# Designing a minibinder against rubrerythrin

The binder covered a patch of bacterial rubrerythrin formed by two helices and a short loop. Leucine, isoleucine, phenylalanine and alanine made much of this surface nonpolar, with polar side chains set among them. All structures were computed, and each effect described here reflects a model's assessment of the interface rather than a measurement.

Target sequence: MEKSVKGTKTEKNLLASFAGESQARNRYTYFASVAKKAGFEQIAAIFLETAENEKEHAKRFFKFLEGGDLEITAAYPAGTIGDTGANLGAAATGENLRMD

Starting binder sequence: SKEEVKRRVEEIFEKLRDAARNNPAALKPILDELRKLISDNLSGGPKRMALKLADALEKFLEEDRNAPDAEEKLALYKKEVIKIVEKNQ

Co-folded model of the target and the binder:
Amino acid sequence: MEKSVKGTKTEKNLLASFAGESQARNRYTYFASVAKKAGFEQIAAIFLETAENEKEHAKRFFKFLEGGDLEITAAYPAGTIGDTGANLGAAATGENLRMD
Amino acid sequence: SKEEVKRRVEEIFEKLRDAARNNPAALKPILDELRKLISDNLSGGPKRMALKLADALEKFLEEDRNAPDAEEKLALYKKEVIKIVEKNQ
Repeated sequence: MEKSVKGTKTEKNLLASFAGESQARNRYTYFASVAKKAGFEQIAAIFLETAENEKEHAKRFFKFLEGGDLEITAAYPAGTIGDTGANLGAAATGENLRMD
Repeated sequence: SKEEVKRRVEEIFEKLRDAARNNPAALKPILDELRKLISDNLSGGPKRMALKLADALEKFLEEDRNAPDAEEKLALYKKEVIKIVEKNQ
């Protein structure tokens, strides 16, 4: 059986990863809305599919956590929502950072 | 080289524009050229995003290639593929 992560650096890393995937998931739904309003239905579908994948990734990290509150420090994109081209660029950058 | 890959992307998108108007049966082989170029020249997150764009592009060409703004939208796809290639090669 797997050993507890409680009190370890891994626990903090798991929570930071959960938060990273969660913010990405939310941002991608905002980008999908922009794409849809601009008439890029197929790009909107990309953003929604990607958001769903990030939701599932976040869930996998969250399942390792054992409760309680934990303070972490991490950097995440603080905006913005741009036009569809800008949003695609932001998404590509985020995929690179989170994947390795 | 980065310049050669960019040139290949531009060439492929010209072929897509022409095929979308004149020979839709040729679209799939041309999209497969794009996917191969992506796979040969990118890895990781950038590769995955570029391939997702190719999938969205294929569906766009199937559903909306004759829309009044189709060329404007096609130009967006080209621009974004080139940006991924230039930043991540």

The 89-residue binder met the target with its third and fourth helices. Helix 3 lay against target Gln42, Ile46, Leu88 and Ala92, among others, while helix 4 reached from target Gly39 and Phe40 to Thr93. Each variant was made from, and compared with, the best design so far, called the reference. All substitutions were in the binder.

## 1. D64E

Binder Asp64, on helix 3, formed a hydrogen bond with target Gln42. Changing it to glutamate left predicted affinity about level, and the starting design remained the reference. Glu64 made the same hydrogen bond, suggesting that the site could accommodate a carboxylate on a slightly longer side chain.

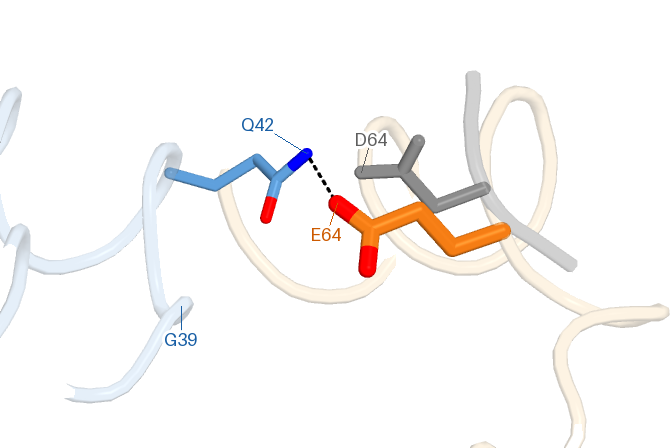
D64E near target Gly39 and Gln42, with the old side chain in gray, the new one in orange and target residues in blue. The close-ups each come from a single predicted structure, whose polar contacts are dashed; the discussion ignores those that don't recur across predictions.

## 2. D64R

Arginine was next put in place of Asp64 and its hydrogen bond to target Gln42. The predicted effect was negative, and the variant was dropped. Arg64 only grazed Gln42. Binder Lys73 also lost its hydrogen bond to the target Gly39 backbone, and binder Leu76 left target Thr84. Unlike either acid, arginine has no side-chain acceptor for the glutamine amide, which may explain the difference.

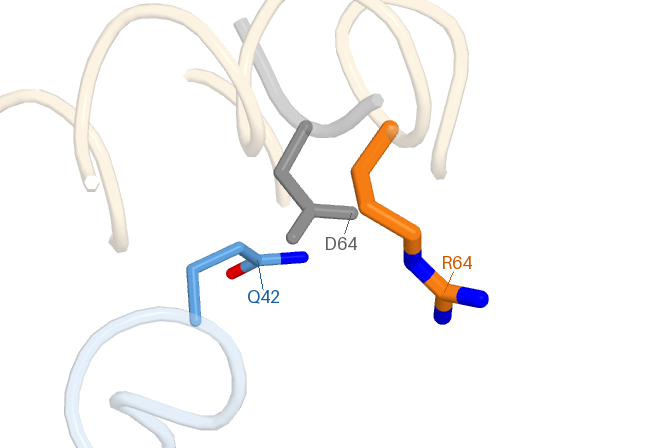
D64R shown with target Gln42.

## 3. F60N

The ring of binder Phe60, also on helix 3, rested against target Gln42. With asparagine there, the design underperformed in silico and was not kept. Asn60 gained a hydrogen bond to Gln42, but binder Pro46, Leu76 and Glu80 lost contact with target Asn96, Thr84 and Gly85, respectively. The new bond apparently did not make up for the missing ring.

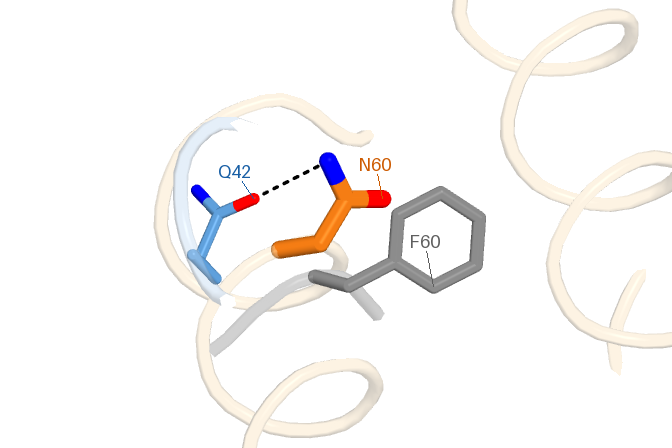
F60N beside target Gln42.

## 4. F60Q

Glutamine, a longer amide, replaced the Phe60 ring that lay on target Gln42. Predicted affinity fell, so the reference stood. Gln60 still leaned on Gln42, but binder Asp64 no longer hydrogen-bonded to that residue. A rigid ring may have held the target glutamine in place better than a flexible chain could.

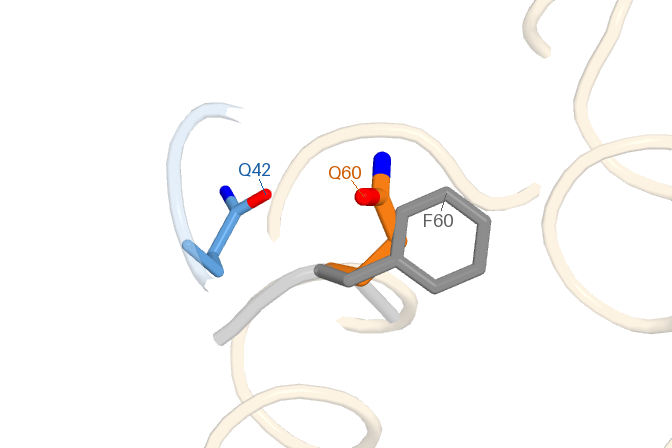
Close-up of F60Q and target Gln42.

## 5. K73L

Binder Lys73, on helix 4, lay against target Gly39 and Phe40 and hydrogen-bonded to the Gly39 backbone. The leucine variant was far less likely to bind, by the model, and was discarded. It could not be placed on the target with confidence. Leucine is shorter than lysine and has no amine to donate to a backbone carbonyl, so it probably removed an anchor on the target loop.

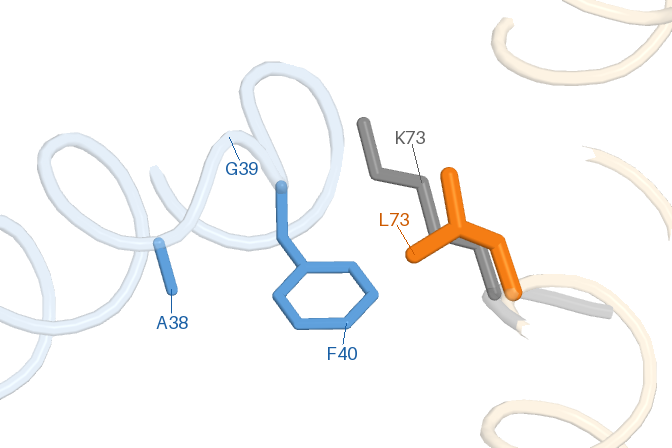
K73L laid onto the earlier design's pose, with target Ala38, Gly39 and Phe40.

## 6. F60L

This variant exchanged Phe60, in contact with target Gln42, for leucine, which is nonpolar but not aromatic. It underperformed the reference in silico and was set aside. Leu60 still touched Gln42, yet binder Glu63 and Asp64 both lost their hydrogen bonds to it, and binder Leu76 left target Thr84. Hydrophobicity alone seemed insufficient, pointing to the size or flat face of the ring.

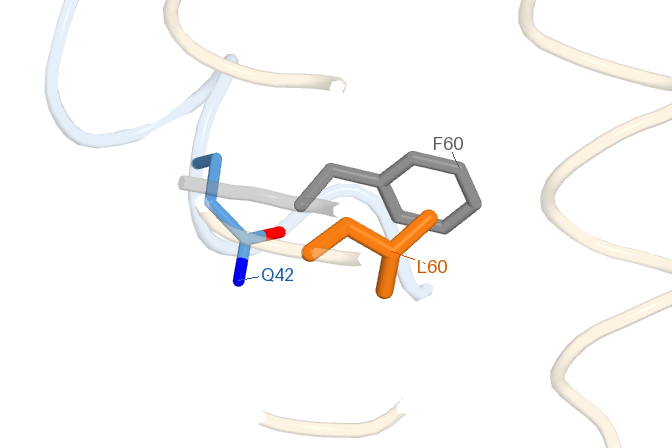
F60L next to target Gln42.

## 7. L53T, K59H and D64E

These substitutions were made together on helix 3. Binder Leu53 had rested on target Leu88, Lys59 had only brushed target Gln42, and Asp64 had hydrogen-bonded to Gln42. Predicted affinity fell sharply, and none was retained. No reliable binding arrangement emerged. D64E alone had been neutral, which cast suspicion on the other two or on the combination. A threonine hydroxyl beside Leu88 was a plausible liability, though this was not isolated.

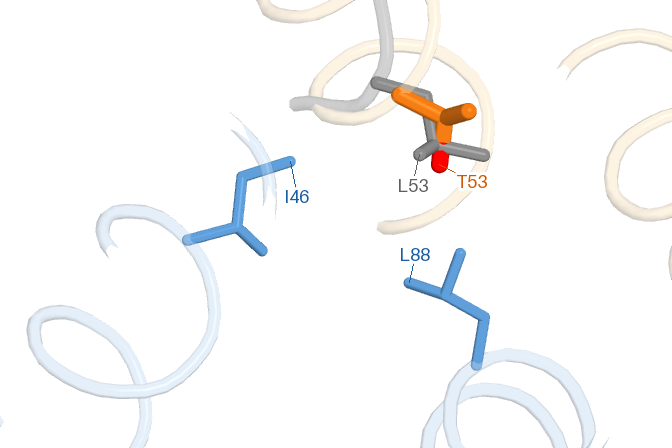
L53T with target Ile46 and Leu88.

## 8. K59R

Binder Lys59, which scarcely reached target Gln42, was changed to arginine. The predicted effect was positive, and this variant became the reference. Arg59 settled against Gln42, while binder Ala56 shifted its contact from target Ile46 to Ile43 and binder Leu76 lost target Thr84. Arginine keeps the positive charge but reaches further and ends in a broad, flat group, which likely covered the glutamine better.

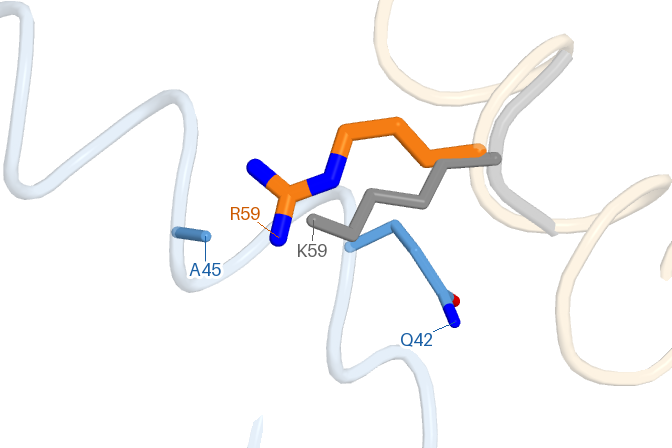
K59R with target Gln42 and Ala45.

## 9. E80F

Binder Glu80, on helix 4, sat against target Gly85 and Leu88 and was replaced by phenylalanine. Predicted affinity rose, and E80F was carried forward alongside K59R. The ring kept those neighbors and also reached target Phe40, Ile43 and Thr84, bridging the loop and both helices. Binder Tyr77 gained contact with Phe40 too. This largely nonpolar site presumably suited an aromatic ring better than a carboxylate, which is costly to remove from water.

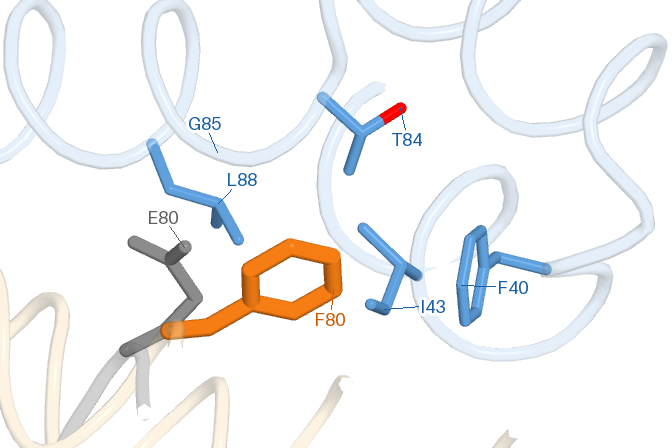
E80F among target Phe40, Ile43, Thr84, Gly85 and Leu88.

## 10. P46E, A56Y and R59L

On helix 3, this variant altered binder Pro46, which grazed target Ala92; Ala56, which lay against target Gln42 and Ile43; and Arg59, which rested on Gln42. The predicted effect was strongly negative, so the reference was unchanged. The model gave no dependable pose. Tyrosine may have been too bulky for the space alanine occupied, and the arginine was gone as well, but the loss could not be assigned to any single substitution.

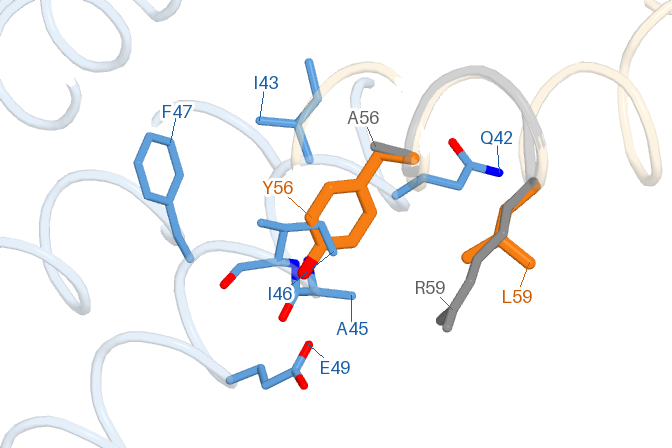
A56Y and R59L laid onto the earlier design's pose, with target Gln42, Ile43, Ala45, Ile46, Phe47 and Glu49.

## 11. F80G

Glycine took the place of binder Phe80, which contacted target Phe40, Ile43, Thr84, Gly85 and Leu88. By the model, the design became much less likely to bind, and phenylalanine was retained. Gly80 made only marginal contact with Leu88. Binder Ala56, Arg59 and Tyr77 also lost target Ile43, Gln42 and Phe40, respectively. Emptying the site seemed to loosen both binder helices, and glycine's low helix propensity may have contributed.

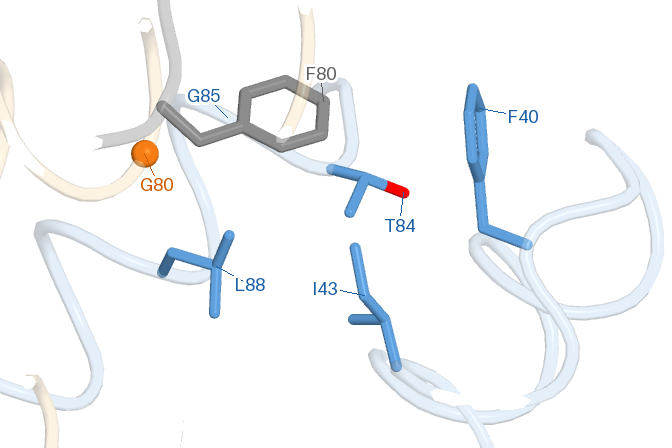
F80G with target Phe40, Ile43, Thr84, Gly85 and Leu88.

## 12. F60N

Asparagine again replaced Phe60 against target Gln42, now in the reference carrying Arg59 and Phe80. Predicted affinity fell, and the substitution was left out. This time Asn60 touched Gln42 without a hydrogen bond, and binder Lys83 gained contact with target Gly85. The repeated result suggested that the preference for the ring held in both backgrounds.

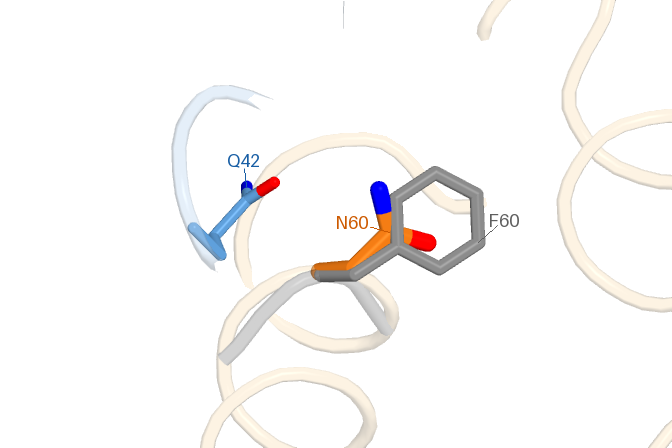
Close-up of F60N with target Gln42.

## 13. K83W

Binder Lys83, on helix 4, skimmed target Gly85 and Ala86 and was exchanged for tryptophan. This variant underperformed in silico and was not adopted. Trp83 only brushed the same residues and target Gly89. The contacts did not clearly explain the decline, although a large ring with nowhere to nestle would be expected to gain little.

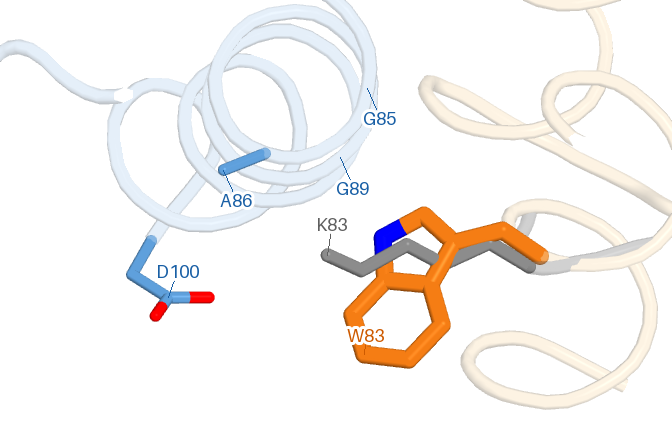
K83W near target Gly85, Ala86, Gly89 and Asp100.

## 14. E4A, L53V and L76A

Each of these substitutions shortened a side chain. Binder Glu4, on helix 1, had no consistent target contact, Leu53 lay against target Ile43 and Leu88, and Leu76 rested on target Phe40. The combination outperformed the reference in silico and replaced it.

Val53 and Ala76 kept the same partners, and Ala4 stayed clear of the target. Binder Lys83, Ile84 and Lys87 gained contact with target Gly85, Leu88 and Gly89, respectively, while binder Tyr77 lost Phe40. Smaller side chains may have let helix 4 seat more closely, but their separate contributions were unknown.

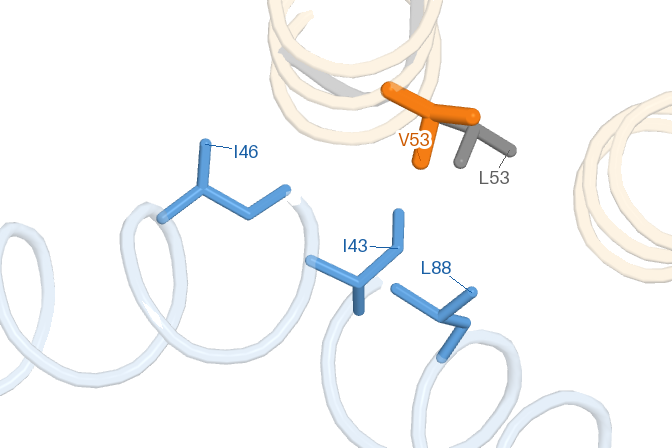
L53V with target Ile43, Ile46 and Leu88.

## 15. R59Q

Binder Arg59, lying against target Gln42, was changed to glutamine. The model judged this variant less likely to bind, so arginine stayed. Gln59 still touched Gln42 and binder Lys52 gained target Ile46, but binder Ala56 lost target Ile43 and binder Phe60 lost Gln42. Together with the lysine comparison, this suggested that arginine's reach and flat end mattered more than simply touching Gln42.

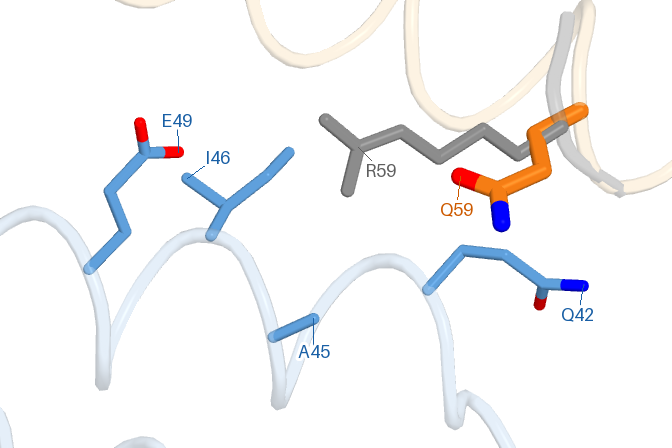
R59Q with target Gln42, Ala45, Ile46 and Glu49.

## 16. F80W

Tryptophan was substituted for binder Phe80 amid target Phe40, Ile43, Thr84, Gly85 and Leu88. The predicted effect was roughly neutral, and the reference kept phenylalanine. Trp80 touched the same residues. Binder Lys52 and Tyr77 gained target Ile46 and Phe40, while binder Ala56, Lys83 and Ile84 lost target Ile46, Gly85 and Leu88, respectively. The larger ring appeared to fit by trading nearby contacts.

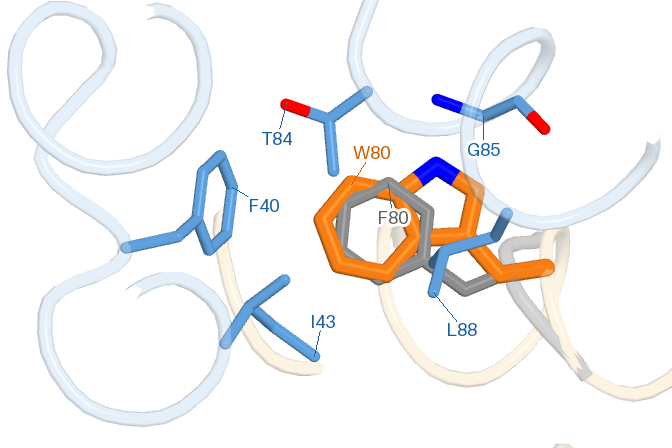
F80W among target Phe40, Ile43, Thr84, Gly85 and Leu88.

## 17. I84V

Binder Ile84, on helix 4, rested on target Leu88 and was trimmed to valine. Predicted affinity was essentially unchanged, and isoleucine was kept. Val84 maintained the contact, although binder Val53 lost target Ile43. Either branched nonpolar side chain seemed adequate here.

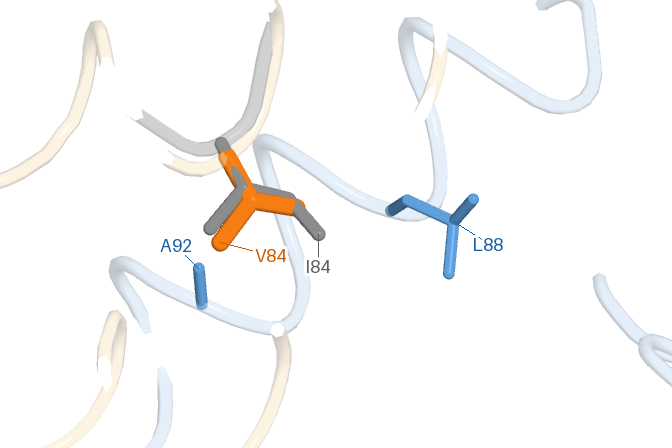
I84V with target Leu88 and Ala92.

## The best design

Variant 14 was the best overall, carrying E4A, L53V, K59R, L76A and E80F. It far outperformed the starting design in silico, and its interface was predicted with confidence.

Final binder sequence: SKEAVKRRVEEIFEKLRDAARNNPAALKPILDELRKLISDNLSGGPKRMALKVADALERFLEEDRNAPDAEEKLAAYKKFVIKIVEKNQ

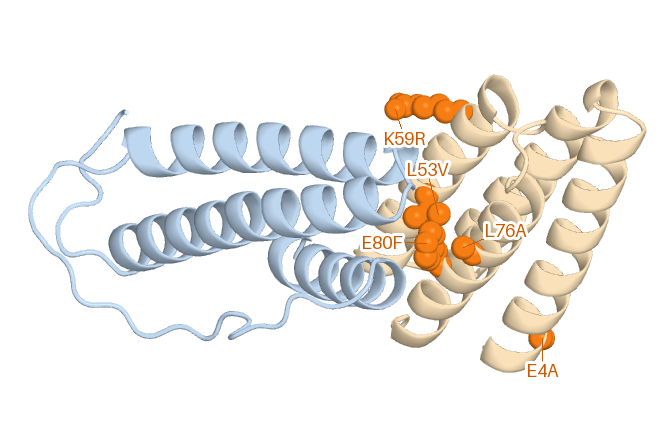
The final complex, with the target in pale blue, the binder in pale orange and side chains that differ from the start as orange spheres.

## What the target wanted from a binder

The predictions favored an aromatic residue at binder position 80, filling the site formed by target Phe40, Ile43, Thr84, Gly85 and Leu88. Phenylalanine and tryptophan served about equally. Modest nonpolar side chains surrounded it: Val53, Ala56, Ala76, and isoleucine or valine at 84. Of these, Val53 and Ala76 were supported only as part of a combination.

Around target Gln42, the model preferred arginine at binder position 59, phenylalanine at 60 and an acid at 64. Binder Lys73, hydrogen-bonded to the target Gly39 backbone, appeared to be a key anchor. Binder Glu63 bonded to Gln42, Met49 lay on target Leu88, Ala91 and Ala92, and Arg48 formed a salt bridge with target Glu95, but none of these positions was varied.

The predictions argued against glycine or glutamate at binder position 80, leucine at 73, arginine at 64, glutamine at 59, amides or leucine at 60, and tryptophan at 83. Threonine at 53 and tyrosine at 56 were suspect, though tested only alongside other substitutions.